# Side-chain edits in a minibinder for a Corynebacterium LmbE family protein

The starting design is an 89-residue helical minibinder, modelled against a largely loop-built surface of an LmbE family protein from Corynebacterium.

Target: MERELLKPEEIERVLVVVAHPDDAEYGLSVAVNNFTAAGKEVGYLLLTAGEAGICDMEPAKTKTLRADEQRSACAEVGVEHLTILNFPDGEMEYGLEVRKAVAKEIREFKPDTVAVINFEFRASWGINHIDHRITGEAVVDAIRDTDNPWTHRDLSEQPWKADRLLISGSANPTHRLLVSEDDIQAGVRSLEQHKVYLEALPDHPKPADFIPAMVEGEGAEKYLSLQVVNM

Starting design: HKLTPDEKQLEKAKRVLRIQLGMAAFFRLTPAGLIRMVESISKRLDKEFGGLPEIVKKLIEKLIDLISQFDVFTEEAFEKMDSFVRNFN

This is the structural model for those sequences.
Amino acid sequence: MERELLKPEEIERVLVVVAHPDDAEYGLSVAVNNFTAAGKEVGYLLLTAGEAGICDMEPAKTKTLRADEQRSACAEVGVEHLTILNFPDGEMEYGLEVRKAVAKEIREFKPDTVAVINFEFRASWGINHIDHRITGEAVVDAIRDTDNPWTHRDLSEQPWKADRLLISGSANPTHRLLVSEDDIQAGVRSLEQHKVYLEALPDHPKPADFIPAMVEGEGAEKYLSLQVVNM
Amino acid sequence: HKLTPDEKQLEKAKRVLRIQLGMAAFFRLTPAGLIRMVESISKRLDKEFGGLPEIVKKLIEKLIDLISQFDVFTEEAFEKMDSFVRNFN
Repeated sequence: MERELLKPEEIERVLVVVAHPDDAEYGLSVAVNNFTAAGKEVGYLLLTAGEAGICDMEPAKTKTLRADEQRSACAEVGVEHLTILNFPDGEMEYGLEVRKAVAKEIREFKPDTVAVINFEFRASWGINHIDHRITGEAVVDAIRDTDNPWTHRDLSEQPWKADRLLISGSANPTHRLLVSEDDIQAGVRSLEQHKVYLEALPDHPKPADFIPAMVEGEGAEKYLSLQVVNM
Repeated sequence: HKLTPDEKQLEKAKRVLRIQLGMAAFFRLTPAGLIRMVESISKRLDKEFGGLPEIVKKLIEKLIDLISQFDVFTEEAFEKMDSFVRNFN
């Protein structure tokens, strides 16, 4: 199937929802900068603080460190709205609590578009992390939840209809987003802000190699593939 | 059997390359992008090892050739590349 050119005029407020610090930088930061450079508003919701992510560092210290790095990463792509929740890193459970937390943020932020990274189950070495799968599934359900005035009635926030879901890293991309070299380099700088975290993982690819590898195309016309789901 | 220095470096190269392949599969990177990542890893390992052993050079050369045979990075492509690296001697 040929991918349709994504027309950004219908996208004005984007909520990125991911499980851990750095997830958005790996998968979405190029797109985020494209949106914010065009004057659109983007907010981030992280369901965990990534507190279990550094083997030799206590979770309480890791939580503070990674929150600081995430704030710096957001700044590089023009994101001012960052919310980090306390669901347990590596031990998330799908349920009403996760759905409600996402629904609350959607009703507060009022996005027309919600963005996530790949939450597909894969075979072999690349089996997707349970937190990623739970986050994506919770987002899908929460988007329906927020539109229904009878769901999550204990929340004071009013119902809200998000119109679409964007998925980075999907096996079934439907659209392509025209991105600039500036967007690519902002994505690189954004991921680079996770300095201590990346230093703990010396065998990981460098941001300057990884981020451009997500982009297709030649010359001046470069594209990021996305799956777009109308909700 | 005690591993020679070249065998130790080969095992490290295989481990690092498999991490790159896994991340490329997860995020659906382009084959061209993956080749650039492998070339960057080759340069980093060359510096770290004080020169790449010939066996590691052959591994990297053959992996790049294999990646270049794909237009898109499918699950099948990943499995072929990962199996190649895992079984290389």

Every structure and binding outcome described here is computed, not measured.

Binder helix 1 lays V16, I19 and Q20 along the target's D203–P205 loop, and sets M23 and F27 against target Y26 and F210. In the following loop, binder R28 pairs with target E120. Helix 2 brings M37, S40 and R44 to the target's P205–A213 stretch, while helix 4 reaches target R122 and W125. Each step edits the incumbent, the best design so far, and is compared with it.

Step 1. G33→S has no appreciable effect on predicted complex formation and is not kept. The glycine, in helix 2, only grazes target A213, whereas serine rests against it and hydrogen-bonds to its backbone. Binder Q20 and L29 lose contact with target P205 and F210, respectively, which may offset the new bond.

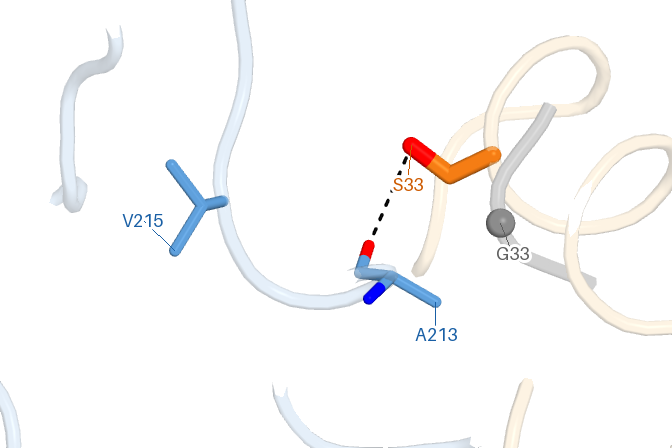
G33→S, with the old residue in gray, the new one in orange, and target A213 and V215 in blue. Dashes in these pictures mark polar contacts in a single prediction; the discussion ignores those that don't recur across predictions.

Step 2. Within the binder, A25→S leaves predicted affinity about the same, and the incumbent stands. This helix 1 alanine has no consistent target contact. Serine hydrogen-bonds to target S124 and touches W125, but bonds to an exposed loop may do little more than replace bonds to water.

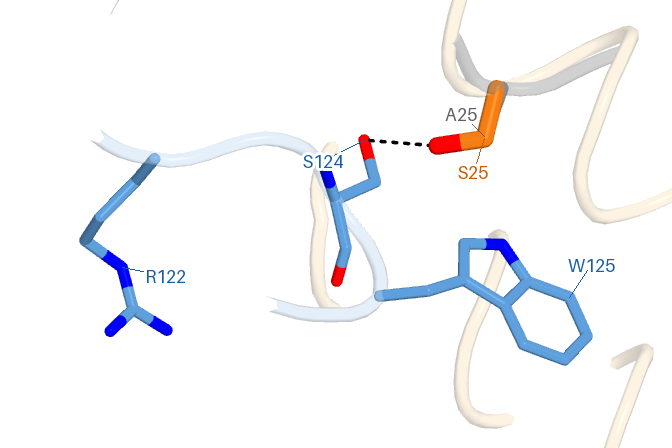
A25→S beside target R122, S124 and W125.

Step 3. Introducing Q20→I should make binding tighter, and the variant becomes the incumbent. The helix 1 glutamine hydrogen-bonds to the backbone of target D203 and lies against P205; isoleucine keeps only the proline contact. Binder K12 gains a salt bridge to target D203. A nonpolar side chain plausibly suits the proline ring better than an amide does.

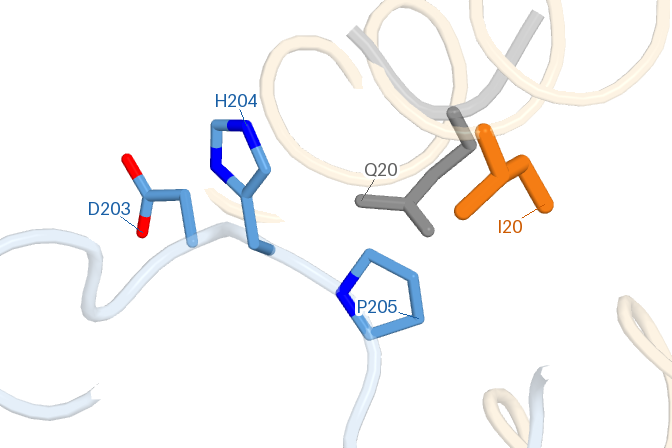
Q20→I beside target D203, H204 and P205.

Step 4. With V16→L, the modelled interaction is severely undermined, so valine stays. Valine sits against target D203 from helix 1, while the longer leucine hardly reaches it. The salt bridge from binder K12 disappears, as does the contact of binder I19 with target H204, suggesting that leucine's shape disturbs how the helix meets this loop.

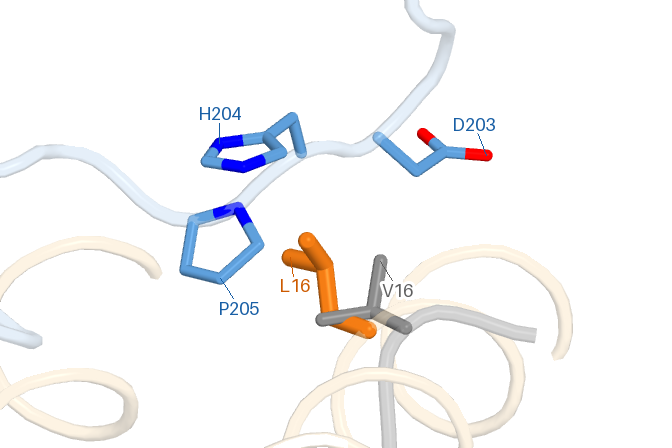
V16→L near target D203, H204 and P205.

Step 5. The predicted consequence of M23→I is a large loss of binding, and the edit is dropped. Methionine extends from helix 1 to target Y26, P205 and F210. The shorter, β-branched isoleucine misses Y26, and binder F27 loses target F210. This hydrophobic patch seems to need methionine's reach and flexibility.

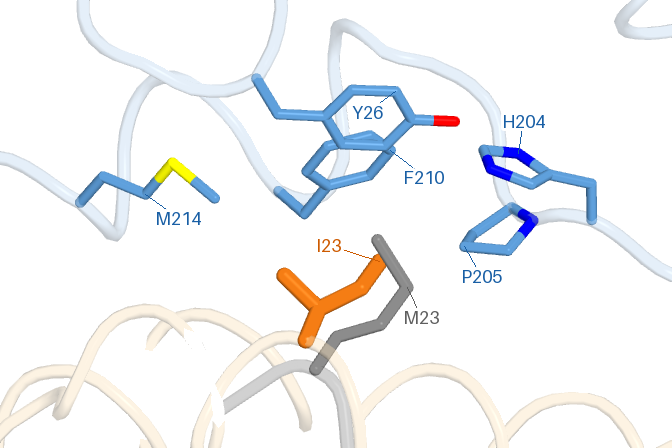
M23→I among target Y26, H204, P205, F210 and M214.

Step 6. In helix 2, S40→D decreases the binder's predicted affinity and is not kept. Serine hydrogen-bonds to target D209. Aspartate gives up that bond and puts a negative charge beside the target carboxylate, so repulsion is a likely contributor.

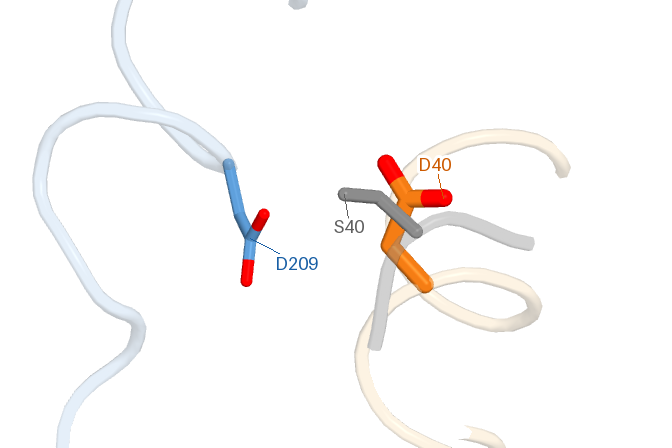
S40→D opposite target D209.

Step 7. Adding I19→M and S40→N together should weaken binding, and neither is carried forward. Methionine retains isoleucine's contacts with target D203 and H204 and adds P205. Asparagine still touches target D209 but lacks serine's hydrogen bond. Losing that bond would fit step 6, although the two edits cannot be separated here.

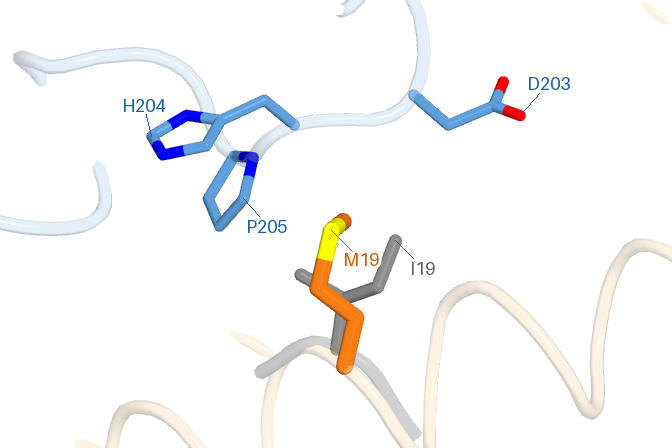
I19→M alongside target D203, H204 and P205.

Step 8. With G22→F and M37→R, the computed interaction is greatly undermined, and both are discarded. In the incumbent, the backbone of binder G22 hydrogen-bonds to target W125, and M37 lies against target D209, F210 and A213. The variant cannot be placed reliably, so its contacts are unknown. Crowding by the new ring or a charge in a mostly nonpolar site could each be responsible.

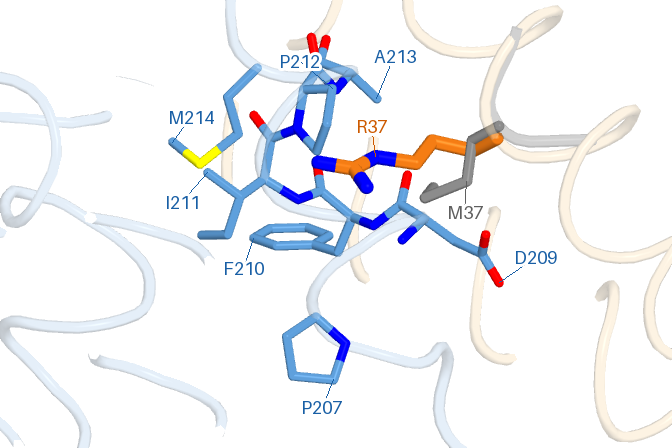
M37→R, with the variant laid onto the incumbent's pose, near target D209, F210, A213 and M214.

Step 9. The predicted consequence of F27→Y with L63→F is a gain in binding, and both enter the incumbent. Tyrosine keeps the ring's contacts with target Y26, F210 and M214 but not G27. Position 63, in helix 3, makes no lasting target contact before or after. Elsewhere, binder R15 reaches target D203, and binder A25 now bonds to target S124 backbone to backbone. The contacts do not reveal which edit helps.

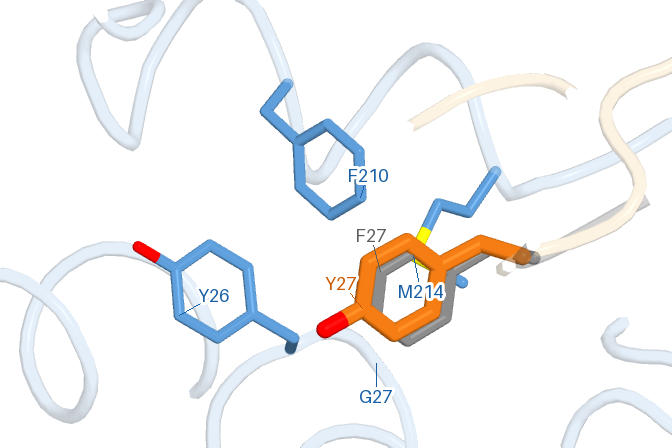
F27→Y among target Y26, G27, F210 and M214.

Step 10. In helix 1, K12→Y does not noticeably alter predicted affinity, and lysine stays. Its salt bridge to target D203 gives way to a glancing contact with P202 and D203, and binder E75 loses its pairing with target R122. These peripheral charge pairs apparently contribute little.

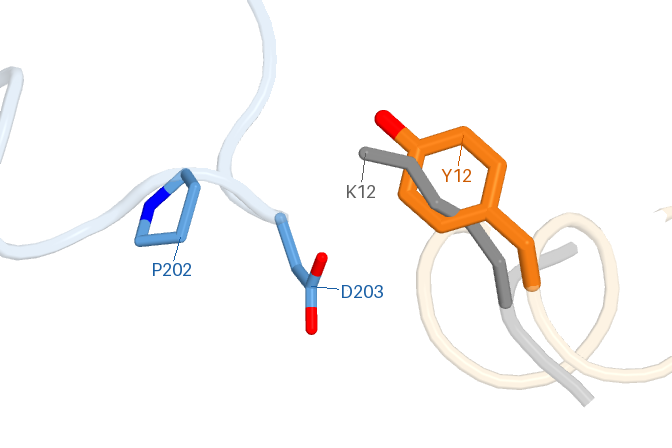
K12→Y near target P202 and D203.

Step 11. Introducing G33→Y should make binding weaker, so glycine is retained. Where glycine merely brushes target A213, tyrosine extends to E216 and hydrogen-bonds to the backbone of G217. These added contacts do not explain the loss. Since serine is tolerated, the ring's bulk may be the difficulty.

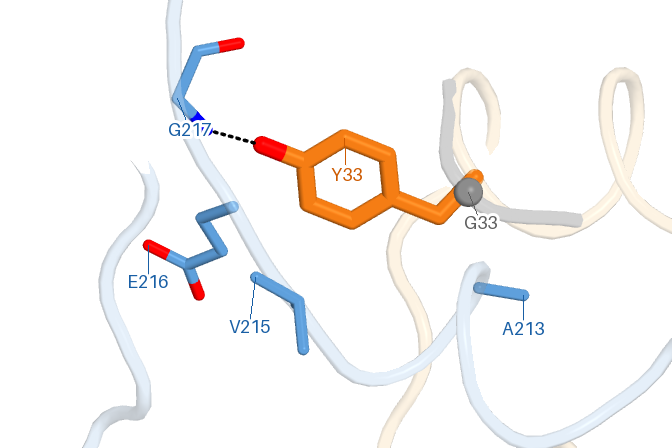
G33→Y beside target A213, V215, E216 and G217.

Step 12. After R28→T, the modelled interaction is essentially undisturbed, and the incumbent stands. The loop arginine forms a salt bridge with target E120 and hydrogen-bonds to S124 and the backbones of R122 and G169. Threonine keeps the G169 bond and contact with S170. Arginine's wider network may barely repay the cost of ordering and desolvating a long, charged side chain.

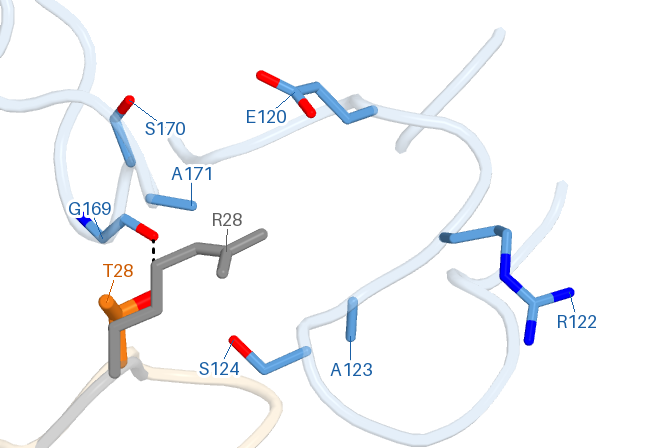
R28→T with target E120, R122–S124 and G169–A171.

Step 13. I19→K makes little difference to predicted complex formation and is not adopted. Isoleucine touches target D203 and H204; lysine keeps only H204 and forms no salt bridge with the aspartate. Its aliphatic stem probably stands in for isoleucine.

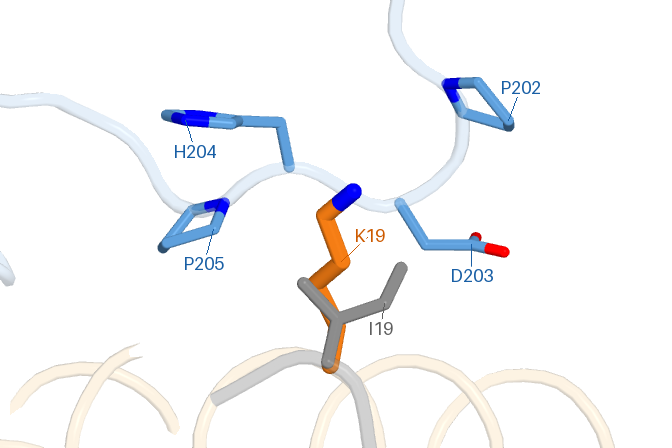
I19→K along target P202–P205.

Step 14. Within the binder, Y27→F and R28→H together leave predicted affinity about the same, and neither is kept. Phenylalanine meets target Y26, F210 and M214 as tyrosine does. Histidine replaces the salt bridge to target E120 with a hydrogen bond and still bonds to S124. The tyrosine hydroxyl looks dispensable, though the edits could be compensating for each other.

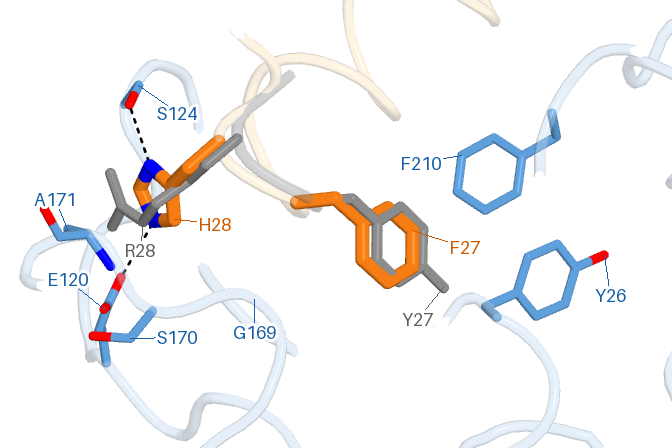
Y27→F and R28→H with target Y26, E120, S124, G169–A171 and F210.

Step 15. Adding F26→M should leave binding much as it is, so phenylalanine stays. The helix 1 ring lies against target N128 and H132, while methionine touches A123 and N128. A flexible hydrophobic side chain appears to serve about as well as an aromatic one here.

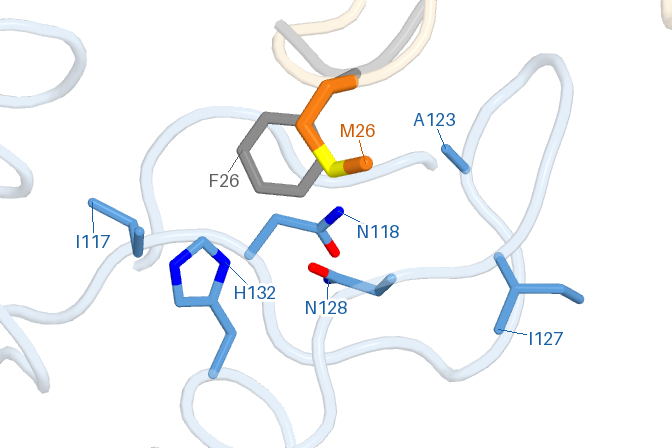
F26→M near target N118, A123, N128 and H132.

Step 16. With R44→V, the predicted interaction is undermined, and the edit is dropped. From helix 2, arginine runs along target K206 and forms a salt bridge with D209. Valine is short and uncharged and scarcely meets D209. Together with step 6, this suggests that the target aspartate needs complementary partners.

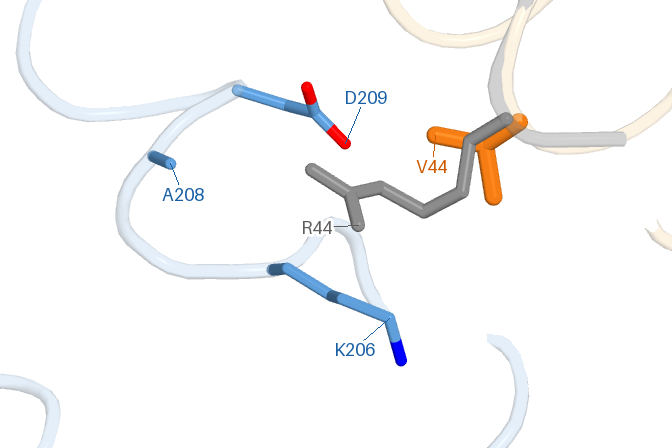
R44→V opposite target K206, A208 and D209.

Step 17. The predicted consequence of I20→A is a gain in binding, and the variant becomes the incumbent. Alanine only skims target P205, where isoleucine makes steady contact. However, binder I19 and I41 now reach that proline, and binder K12 hydrogen-bonds to the backbone of target P202, though binder M37 loses target A213. The progression from glutamine to isoleucine to alanine suggests that a nonpolar residue suits this position and that a small one lets its neighbours settle closer.

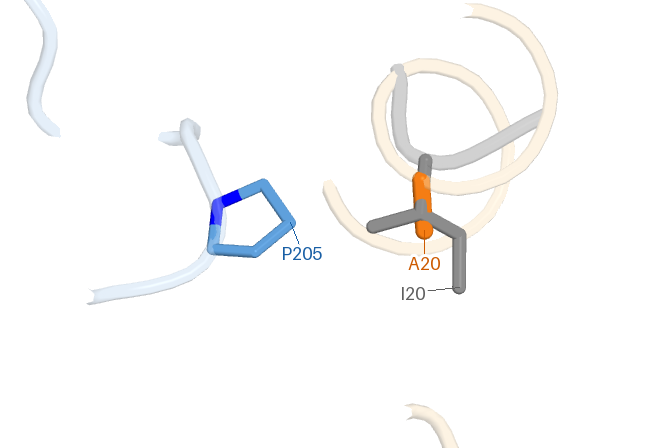
I20→A beside target P205.

The design from step 17 is the best overall. It differs from the start by Q20→A, F27→Y and L63→F, is predicted to bind far better, and has a confidently modelled interface.

Final design: HKLTPDEKQLEKAKRVLRIALGMAAFYRLTPAGLIRMVESISKRLDKEFGGLPEIVKKLIEKFIDLISQFDVFTEEAFEKMDSFVRNFN

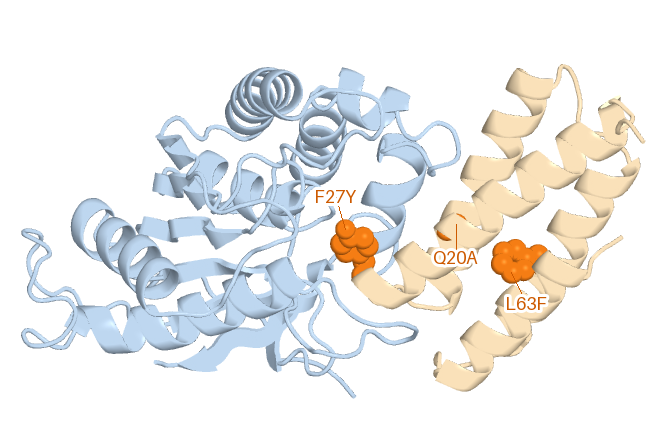
The final complex, with the target in pale blue, the binder in pale orange, and side chains that differ from the start as orange spheres.

The predictions favor a binder that fits closely around the target's D203–P205 loop and covers the hydrophobic patch at Y26, F210 and M214. On binder helix 1, that means a compact valine at 16, a small nonpolar residue at 20 and a long, flexible methionine at 23. An aromatic ring at 27 completes the cover, although tyrosine's advantage appears only together with F63. On helix 2, the predictions favor serine at 40 and arginine at 44 as hydrogen-bonding and charged partners for target D209, with a small residue at 33. Binder positions 12, 19, 25, 26 and 28 each tolerate at least one alternative.

The edits to avoid are leucine at 16, isoleucine at 23, a bulky ring at 33, an acid at 40, a short hydrophobic residue at 44, and the pairs M19 with N40 and F22 with R37. Extra hydrogen bonds alone do not reliably improve predicted binding; fit around the target's P205 loop and complementarity to D209 appear to matter more.